# Reading an antibody interface with a DUF6626 protein

The target is a DUF6626 family protein from Roseobacteraceae. Its site combines a loop with exposed backbone and neighbouring helices bearing leucines, glutamines and charged side chains. The binder is an antibody Fv, numbered sequentially along each chain.

Target sequence: MDNGILAEVRDGVHAAGLISSNAQFCQLWLGKSECYMRSLRFSGSQPSADALATCAARLAHTASELRAQGKHSSAADLDQLRVRTYQALDQRALDQLQRKGICV

Starting binder: VH: QVQLVQSGAEVKKPGASVKVSCKASGYLSDYFEINWMRQAPGQGLEWMGWINDHKGNKTYADKFQGRVTFTLDTSISTAYMELSRLRSDDTAVYYCAREDLDDDEMREYWGQGTLVTVSS VL: DVVMTQSPLSLPVTLGQPASISCRSSQSNVYANGISLLHWYLQKPGQSPQLLIYLASQRASGVPDRFSGSGSGTDFTLKISRVEAEDVGVYYCMQQYLVTYTFGQGTKLEIK

Predicted structure:
């Protein structure tokens, strides 16, 4: 149930002033269409592994840029979001391995 | 649909302060960002900074740091920009622009502008 | 400190002909898939600015498809395939870099 992880990251990067729209988040932070999160909500689907990986990479890169500008508190907030994003990515991968290993 | 209505034109003397209001109406999100811009007569747009709904987080453009203050009164859906120690080159039309985070596409709403004239 | 440079600053165009406006940033802002935080605005005479193109290439709601945006990194272009009378005004590019925004100087489009 990681539908909330993308919303959590979106809200955190918005609070830091790094996005001003859901379209920005979906396209620039997830590498997806502007309606990606609405589509997940409508279908009840989990975020794809590539969306989570893209998000984590964007969080890491942006935290590095914020540190270079002396914005250490915002950078730390993004690092925490990256940890949670990696946890969601790991869970997604574990779910795939368990499904492949089960013949029912 | 969102509409932004700004306060009326003001005439100020050098050294004074001005406070411009920007009232939002319509179907409003709890998550939003307000940008402030200005445009001197015959000149281009200049970004002054932003404020968002998240504990009043804000950024001021370096040029205005120390002279500008953004505030929100969410109870009346109104944002404020206050510019202090006014100079004649602060004469401009001041704009607010709002974007709500929850929109599936990028929609940006602009106020009508507020002329601030600084003259002795 | 980001500097945005538009060219040309003045653009007289014959009705029905194409127009092209260039915007160059002193700071690259490239994201995944080549998308950049670069937006185009039109300010018609006597009006507030309006969003025309967002994220370099996405048309805002209600914007005719004769407007298109392209580019990434530091070089961006707005094209109008066939200029109409209502396209008159000043065009601005604006780039977001982290938490700051910077406008170009503007390009005044006029019908000659």
């Amino acid at each position: 149930m990681d539908n909330g992880i993308l919303a959590e990251v979106r809200d955190g990067v918005h609070a830091a002033g790094l996005i001003s729209s859901n379209a920005q988040f979906c396209q620039l932070w997830l590498g997806k269409s502007e309606c990606y999160m609405r589509s997940l909500r409508f279908s009840g689907s989990q975020p794809s592994a590539d969306a989570l990986a893209t998000c984590a990479a964007r969080l890491a890169h942006t935290a590095s840029e914020l540190r270079a500008q002396g914005k250490h508190s915002s950078a730390a907030d993004l690092d925490q979001l990256r940890v949670r994003t990696y946890q969601a990515l790991d869970q997604r991968a574990l779910d795939q391995l368990q499904r492949k290993g089960i013949c029912v | 649909q969102v509409q932004l209505v700004q306060s009326g034109a003001e005439v100020k003397k050098p050294g004074a302060s001005v406070k411009v209001s920007c009232k939002a109406s319509g179907y409003l999100s709890d998550y939003f960002e307000i940008n402030w811009m200005r445009q001197a007569p015959g000149q281009g747009l200049e970004w002054m900074g932003w404020i968002n709904d998240h504990k009043g987080n804000k950024t001021y453009a370096d040029k205005f740091q120390g002279r500008v203050t953004f505030t929100l009164d969410t109870s009346i859906s109104t944002a404020y920009m206050e510019l202090s120690r006014l100079r004649s080159d602060d004469t401009a039309v001041y704009y607010c622009a709002r974007e709500d985070l929850d929109d599936d596409e990028m929609r940006e709403y602009w106020g009508q502008g507020t002329l601030v004239t600084v003259s002795s | 400190d980001v500097v945005m440079t538009q060219s040309p600053l003045s653009l007289p165009v014959t009705l029905g002909q194409p127009a092209s406006i260039s915007c160059r940033s002193s700071q690259s802002n490239v994201y995944a898939n080549g998308i950049s935080l670069l937006h185009w605005y039109l300010q018609k005479p006597g009006q507030s600015p309006q969003l025309l193109i967002y994220l370099a290439s996405q048309r805002a709601s209600g914007v005719p498809d004769r407007f298109s945006g392209s580019g990434s990194g530091t070089d961006f272009t707005l094209k109008i395939s066939r200029v109409e009378a209502e396209d008159v005004g000043v065009y601005y590019c604006m780039q977001q870099y982290l938490v700051t925004y910077t406008f170009g100087q503007g390009t005044k489009l006029e019908i000659k």

All structures and binding effects here are computed, and would take experiments to confirm. Each variant is compared with the reference, the best design so far, and its mutations carry forward only if it improves on that design.

## Around the target's Gly17 to Ser21 loop

Q: Is the heavy-chain asparagine 52 to tyrosine variant predicted to bind the target worse?

A: Yes, far worse. Heavy-chain Asn52 hydrogen bonds to the backbone of target His14 and Ala15. The variant cannot be placed reliably on the target, but a bulky ring probably cannot reproduce the small amide's close approach.

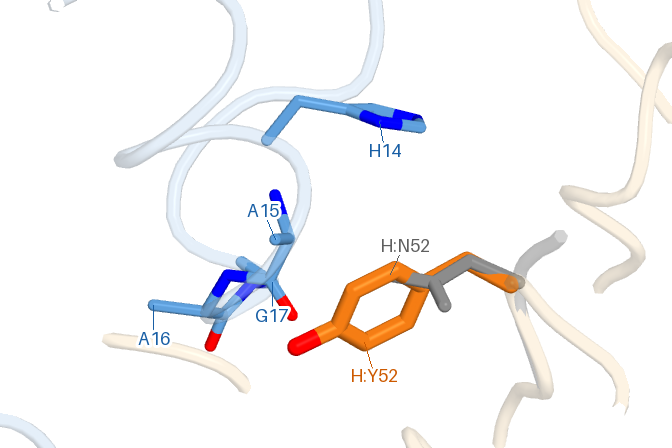
Heavy-chain asparagine 52 to tyrosine is laid onto the reference pose, with the old side chain gray, the new one orange and target His14 to Gly17 blue. Each close-up shows one of several predicted models, with close polar atoms joined by dashes; the discussion ignores those that don't recur across predictions.

Q: Tighter or looser predicted binding after heavy-chain leucine 101 to glutamine and light-chain tyrosine 97 to threonine?

A: Much looser. Heavy-chain Leu101 rests against target Arg10, His14 and Ser21, and its backbone hydrogen bonds to that of Asn22. Light-chain Tyr97 only grazes target Glu65 and Gln69. The leucine seems the greater loss, but the mutations come together and the variant's pose is uncertain.

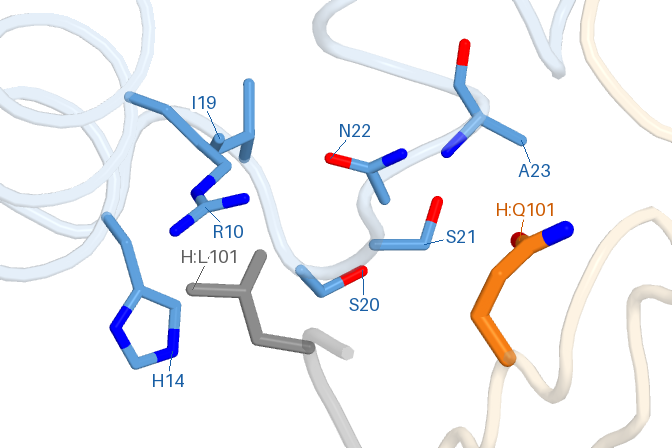
Heavy-chain leucine 101 to glutamine is laid onto the reference pose near target Arg10, His14, Ser21 and Asn22.

Q: Is modelled binding worse or better with light-chain tyrosine 101 to proline?

A: Far worse. Light-chain Tyr101 hardly meets target Ser20, and the variant has no dependable pose, so contacts do not explain this. Proline may distort the binder's loop or remove support that the ring provides.

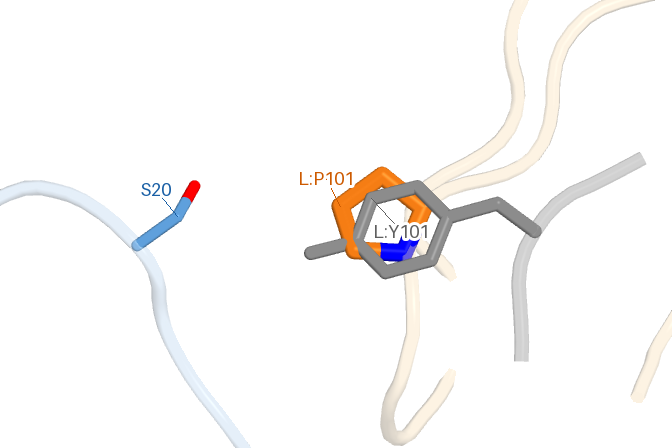
Light-chain tyrosine 101 to proline appears beside target Ser20.

Q: Is the antibody expected to be a worse binder than the reference after light-chain glutamine 96 to asparagine?

A: Yes, much worse. Light-chain Gln96 hydrogen bonds to the backbone of target Gly17. Asparagine offers the same amide on a side chain one carbon shorter and may fail to reach, though the variant's placement is too uncertain to tell.

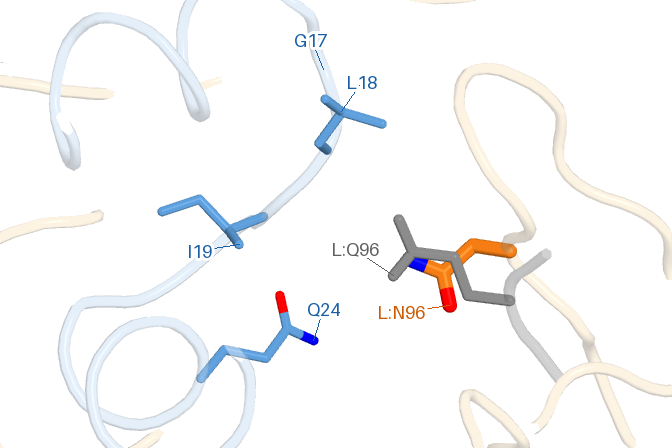
Light-chain glutamine 96 to asparagine is shown with target Gly17, Leu18, Ile19 and Gln24.

## The flanking helices and the rim

Q: What do heavy-chain aspartate 103 to glutamine and light-chain leucine 55 to serine do to the predicted strength of the complex?

A: They weaken it greatly. Heavy-chain Asp103 just brushes target Asn22 and Ala23, whereas light-chain Leu55 covers target Gln24, Gln27 and Leu28. Small, polar serine plausibly leaves that patch uncovered, but no trustworthy pose emerges and neither mutation is tested alone.

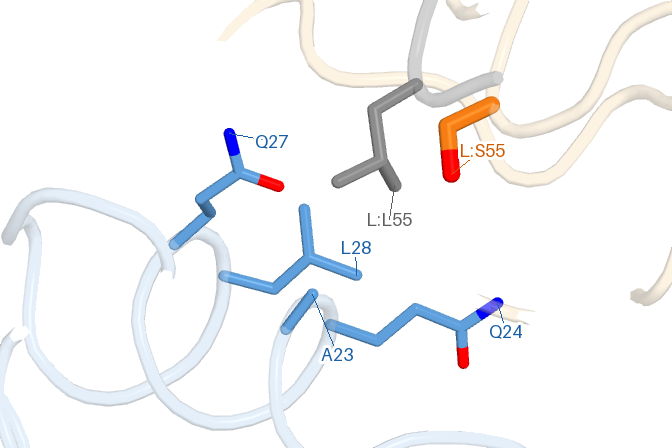
Light-chain leucine 55 to serine faces target Ala23, Gln24, Gln27 and Leu28.

Q: Is the light-chain leucine 98 to valine variant predicted to bind worse?

A: Yes, worse. Light-chain Leu98 nestles against target Leu18, Glu65 and Gln69. The new contacts are unresolved, but valine is also hydrophobic, which suggests that reach and shape matter here.

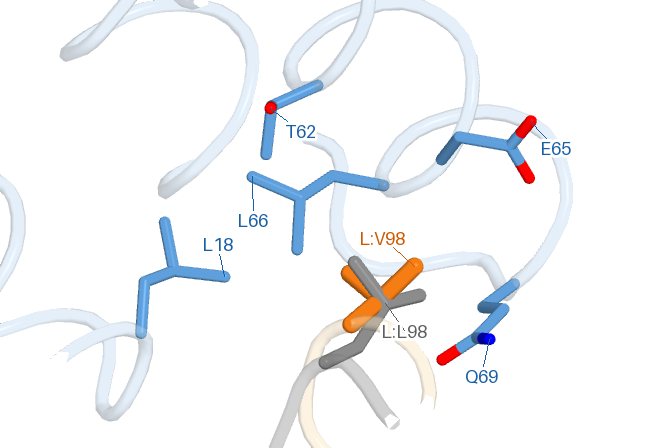
Light-chain leucine 98 to valine is shown near target Leu18, Glu65 and Gln69.

Q: Tighter or looser computed binding after heavy-chain aspartate 100 to glutamine?

A: Looser. Heavy-chain Asp100 has only marginal contact with target Ser20, and the variant gives no reliable arrangement to inspect. The contacts offer no explanation, although aspartate might help shape its own loop. The starting design remains the reference.

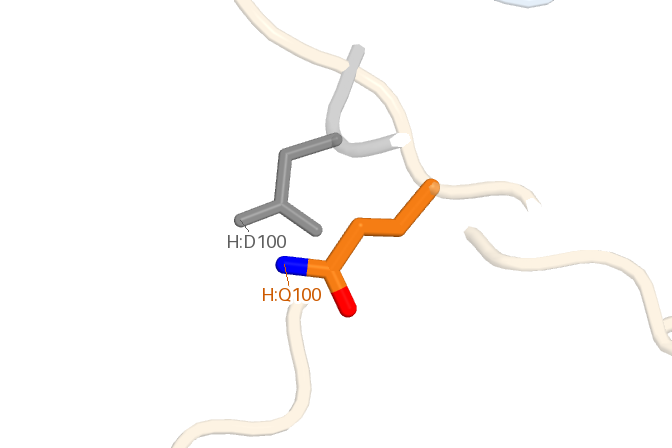
Heavy-chain aspartate 100 to glutamine is shown with no target residue close enough to draw.

## The target's Gln24 to Glu34 face

Q: Is predicted binding worse or better with heavy-chain glutamate 105 to proline and light-chain glutamine 58 to asparagine?

A: Better, and both mutations enter the reference. Heavy-chain Glu105 holds a negative charge near target Glu34, while neutral proline only skims that residue. Light-chain Gln58 scarcely reaches target Gln27, while asparagine hydrogen bonds to it. Relieved repulsion, the new bond or both could be responsible.

Elsewhere, heavy-chain Tyr31 meets target Asp11, and heavy-chain Asp102 forms a salt bridge with target Arg10. Heavy-chain Asp104 loses its packing against target Arg38, and light-chain Tyr31 its hydrogen bond to target Arg58.

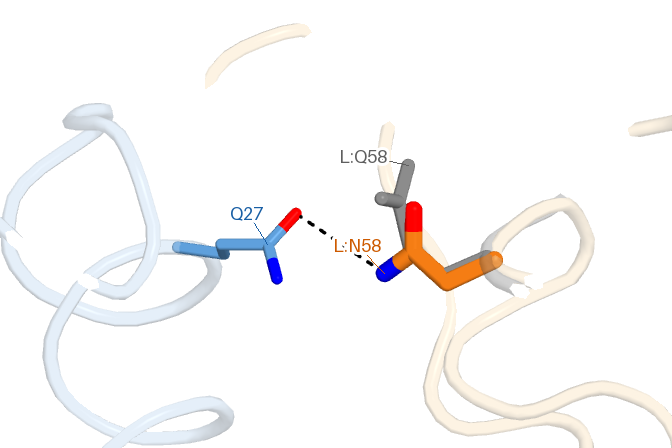
Light-chain glutamine 58 to asparagine appears beside target Gln27.

Q: Is the antibody expected to bind worse than the reference after light-chain leucine 37 to asparagine?

A: No, far better, and this variant becomes the reference. Light-chain Leu37 lies against target Gln24 and Leu28. Asparagine keeps the Leu28 contact and hydrogen bonds to Gln24, as light-chain Gln96 now does too. The likely lesson is that a target amide within the interface prefers polar partners to a hydrocarbon cover. Light-chain Tyr97 also settles against target Glu65, while heavy-chain Tyr31 leaves target Asp11.

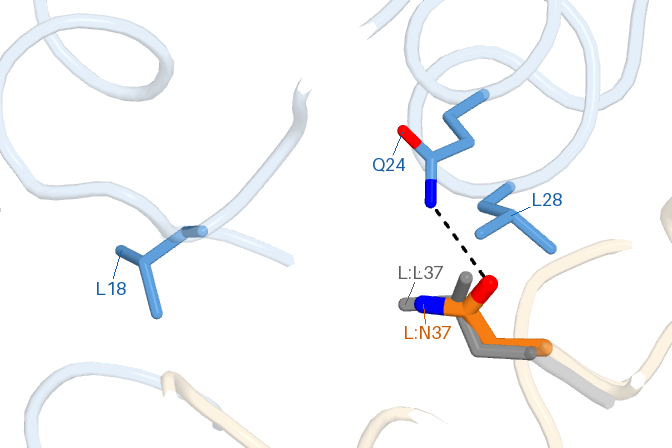
Light-chain leucine 37 to asparagine is shown with target Leu18, Gln24 and Leu28.

## Hydrophobic contacts across the site

Q: What does heavy-chain methionine 106 to leucine do to the modelled strength of the complex?

A: Nothing notable, so methionine stays. Both side chains lean on target Ser21. A backbone hydrogen bond to target Glu34 disappears at little apparent cost.

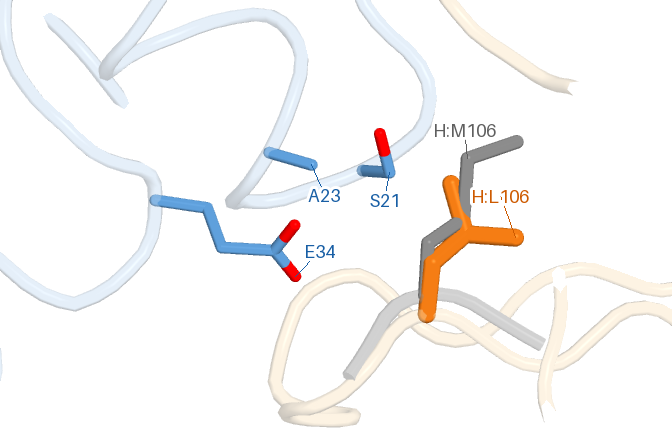
Heavy-chain methionine 106 to leucine appears with target Ser21, Ala23 and Glu34.

Q: Is the variant with heavy-chain leucine 101 to asparagine and light-chain tyrosine 31 to phenylalanine predicted to bind worse?

A: Yes, far worse. Heavy-chain Asn101 retains contact with target Ser21 and a backbone hydrogen bond to Asn22, but gives up Arg10 and His14. Light-chain Phe31 preserves the tyrosine's contacts with target Leu28 and Arg58.

Heavy-chain Tyr31 gains contact with target His14, but heavy-chain Glu33 loses its packing with target Ser20, light-chain Asn58 its bond to target Gln27, and light-chain Tyr97 its packing with target Glu65. Both variants that make heavy-chain position 101 polar fare badly, suggesting a need for hydrophobic bulk, though neither isolates it.

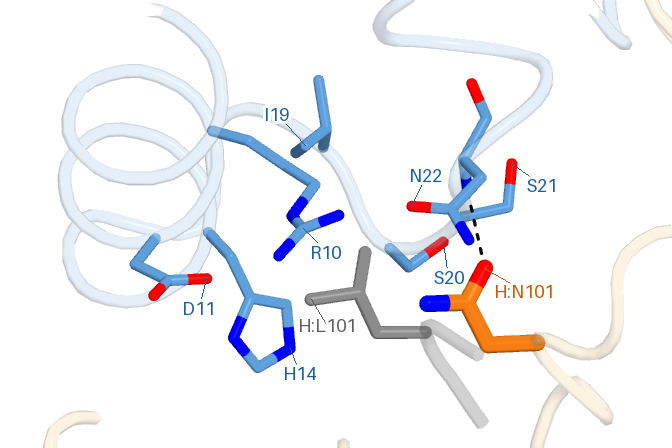
Heavy-chain leucine 101 to asparagine is shown among target Arg10, His14, Ser21 and Asn22.

Q: Tighter or looser predicted binding after light-chain leucine 98 to phenylalanine?

A: Looser. The ring still touches target Leu18 and Glu65 but trades Gln69 for Thr62. Neighbouring light-chain Tyr97 loses both its hydrogen bond and its packing with target Glu65. Since smaller valine also falls short, this spot seems to suit leucine's size and shape.

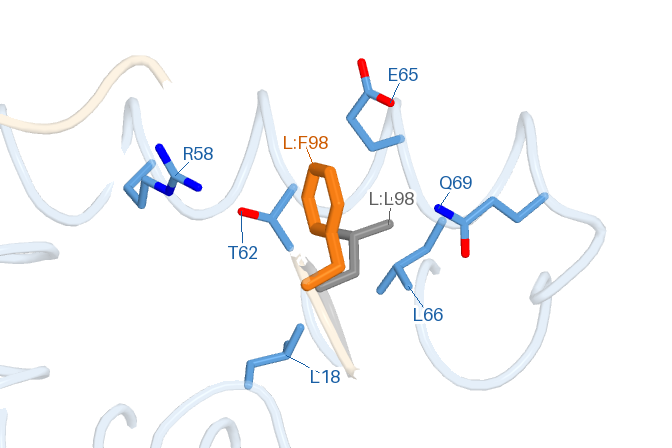
Light-chain leucine 98 to phenylalanine appears with target Leu18, Thr62, Glu65 and Gln69.

Q: Is computed binding worse or better with light-chain leucine 55 to methionine?

A: Neither; it is about unchanged, and leucine stays. Both cover target Ala23, Gln24, Gln27 and Leu28, so a similarly sized hydrophobic side chain appears sufficient. Heavy-chain Asp104 no longer sits near the like charge of target Glu34, perhaps offsetting the lost packing of light-chain Asn33 with target Gly31 and light-chain Tyr54 with target Glu34.

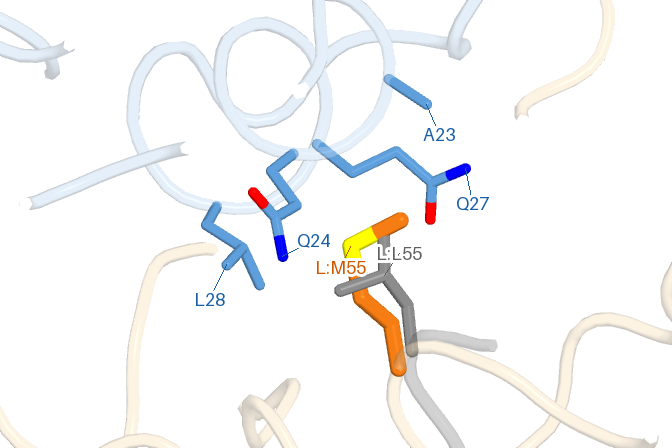
Light-chain leucine 55 to methionine faces target Ala23, Gln24, Gln27 and Leu28.

## The heavy chain near target Asp11 and Ser20

Q: Is the antibody expected to be a worse binder than the reference after heavy-chain tyrosine 31 to lysine?

A: No, a better one, and lysine joins the reference. The tyrosine only glances off target His14, whereas lysine lies against target Asp11. Its positive charge plausibly suits that acidic neighbour, although no salt bridge is modelled. Heavy-chain Asp53 also gains a hydrogen bond to target His14, while heavy-chain Trp50 loses contact with target Ala16.

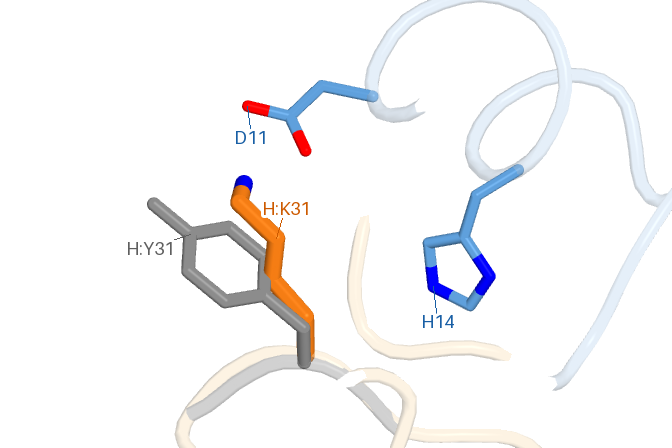
Heavy-chain tyrosine 31 to lysine is shown beside target Asp11 and His14.

Q: What do heavy-chain glutamate 99 to serine and heavy-chain methionine 106 to leucine do to the predicted strength of the complex?

A: Nothing notable, so neither is kept. Serine still touches target Ser20 but lacks glutamate's hydrogen bond to it. Leucine holds the target Ser21 contact, adds Ala23 and this time keeps the backbone bond to Glu34. As the leucine mutation alone changes little in an earlier reference, the bond to Ser20 looks dispensable.

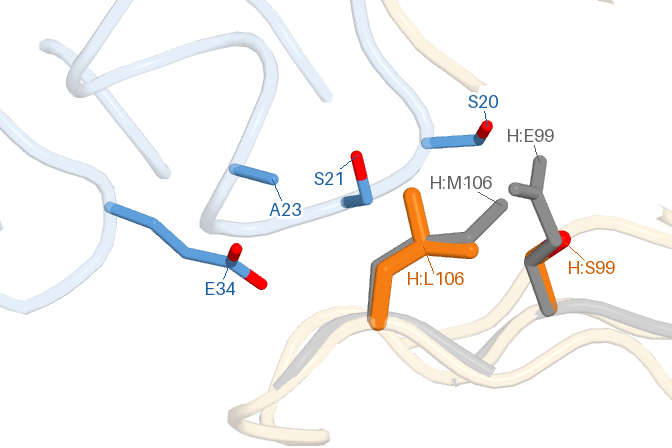
Heavy-chain glutamate 99 to serine and methionine 106 to leucine appear with target Ser20, Ser21, Ala23 and Glu34.

## The whole interface

The best design carries heavy-chain Lys31 and Pro105 with light-chain Asn37 and Asn58. It is predicted to bind far better than the start, and its interface is modelled with confidence.

Its sequence: VH: QVQLVQSGAEVKKPGASVKVSCKASGYLSDKFEINWMRQAPGQGLEWMGWINDHKGNKTYADKFQGRVTFTLDTSISTAYMELSRLRSDDTAVYYCAREDLDDDPMREYWGQGTLVTVSS VL: DVVMTQSPLSLPVTLGQPASISCRSSQSNVYANGISNLHWYLQKPGQSPQLLIYLASNRASGVPDRFSGSGSGTDFTLKISRVEAEDVGVYYCMQQYLVTYTFGQGTKLEIK

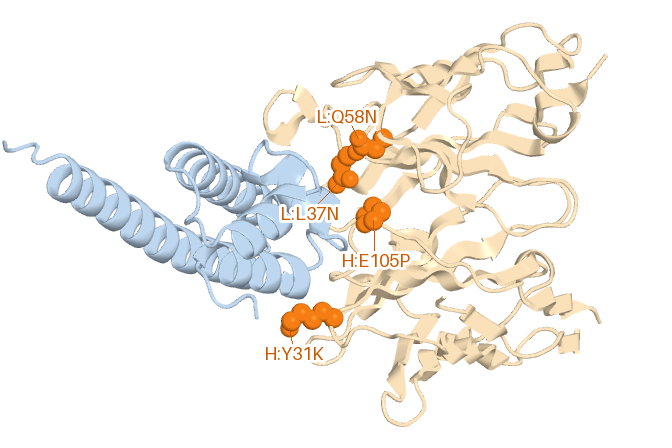
The whole complex shows the target in pale blue and the binder in pale orange, with side chains that differ from the start as orange spheres.

The predictions favor well-placed amides: heavy-chain Asn52 and light-chain Gln96 against the target backbone, and light-chain Asn37 against target Gln24. Light-chain Asn58 at target Gln27 and neutral heavy-chain Pro105 near target Glu34 are supported only as a pair. Beside target Asp11, lysine is preferred to tyrosine at heavy-chain position 31.

They also favor medium-sized hydrophobic side chains: leucine at light-chain position 98, leucine or methionine at light-chain position 55, and probably leucine at heavy-chain position 101.

The predictions argue against a bulky ring at heavy-chain position 52, a shorter amide at light-chain position 96, resizing light-chain Leu98 and, more tentatively, polar replacements for light-chain Leu55 or heavy-chain Leu101. Light-chain Tyr101 and heavy-chain Asp100 also appear worth keeping, however little of the target they touch.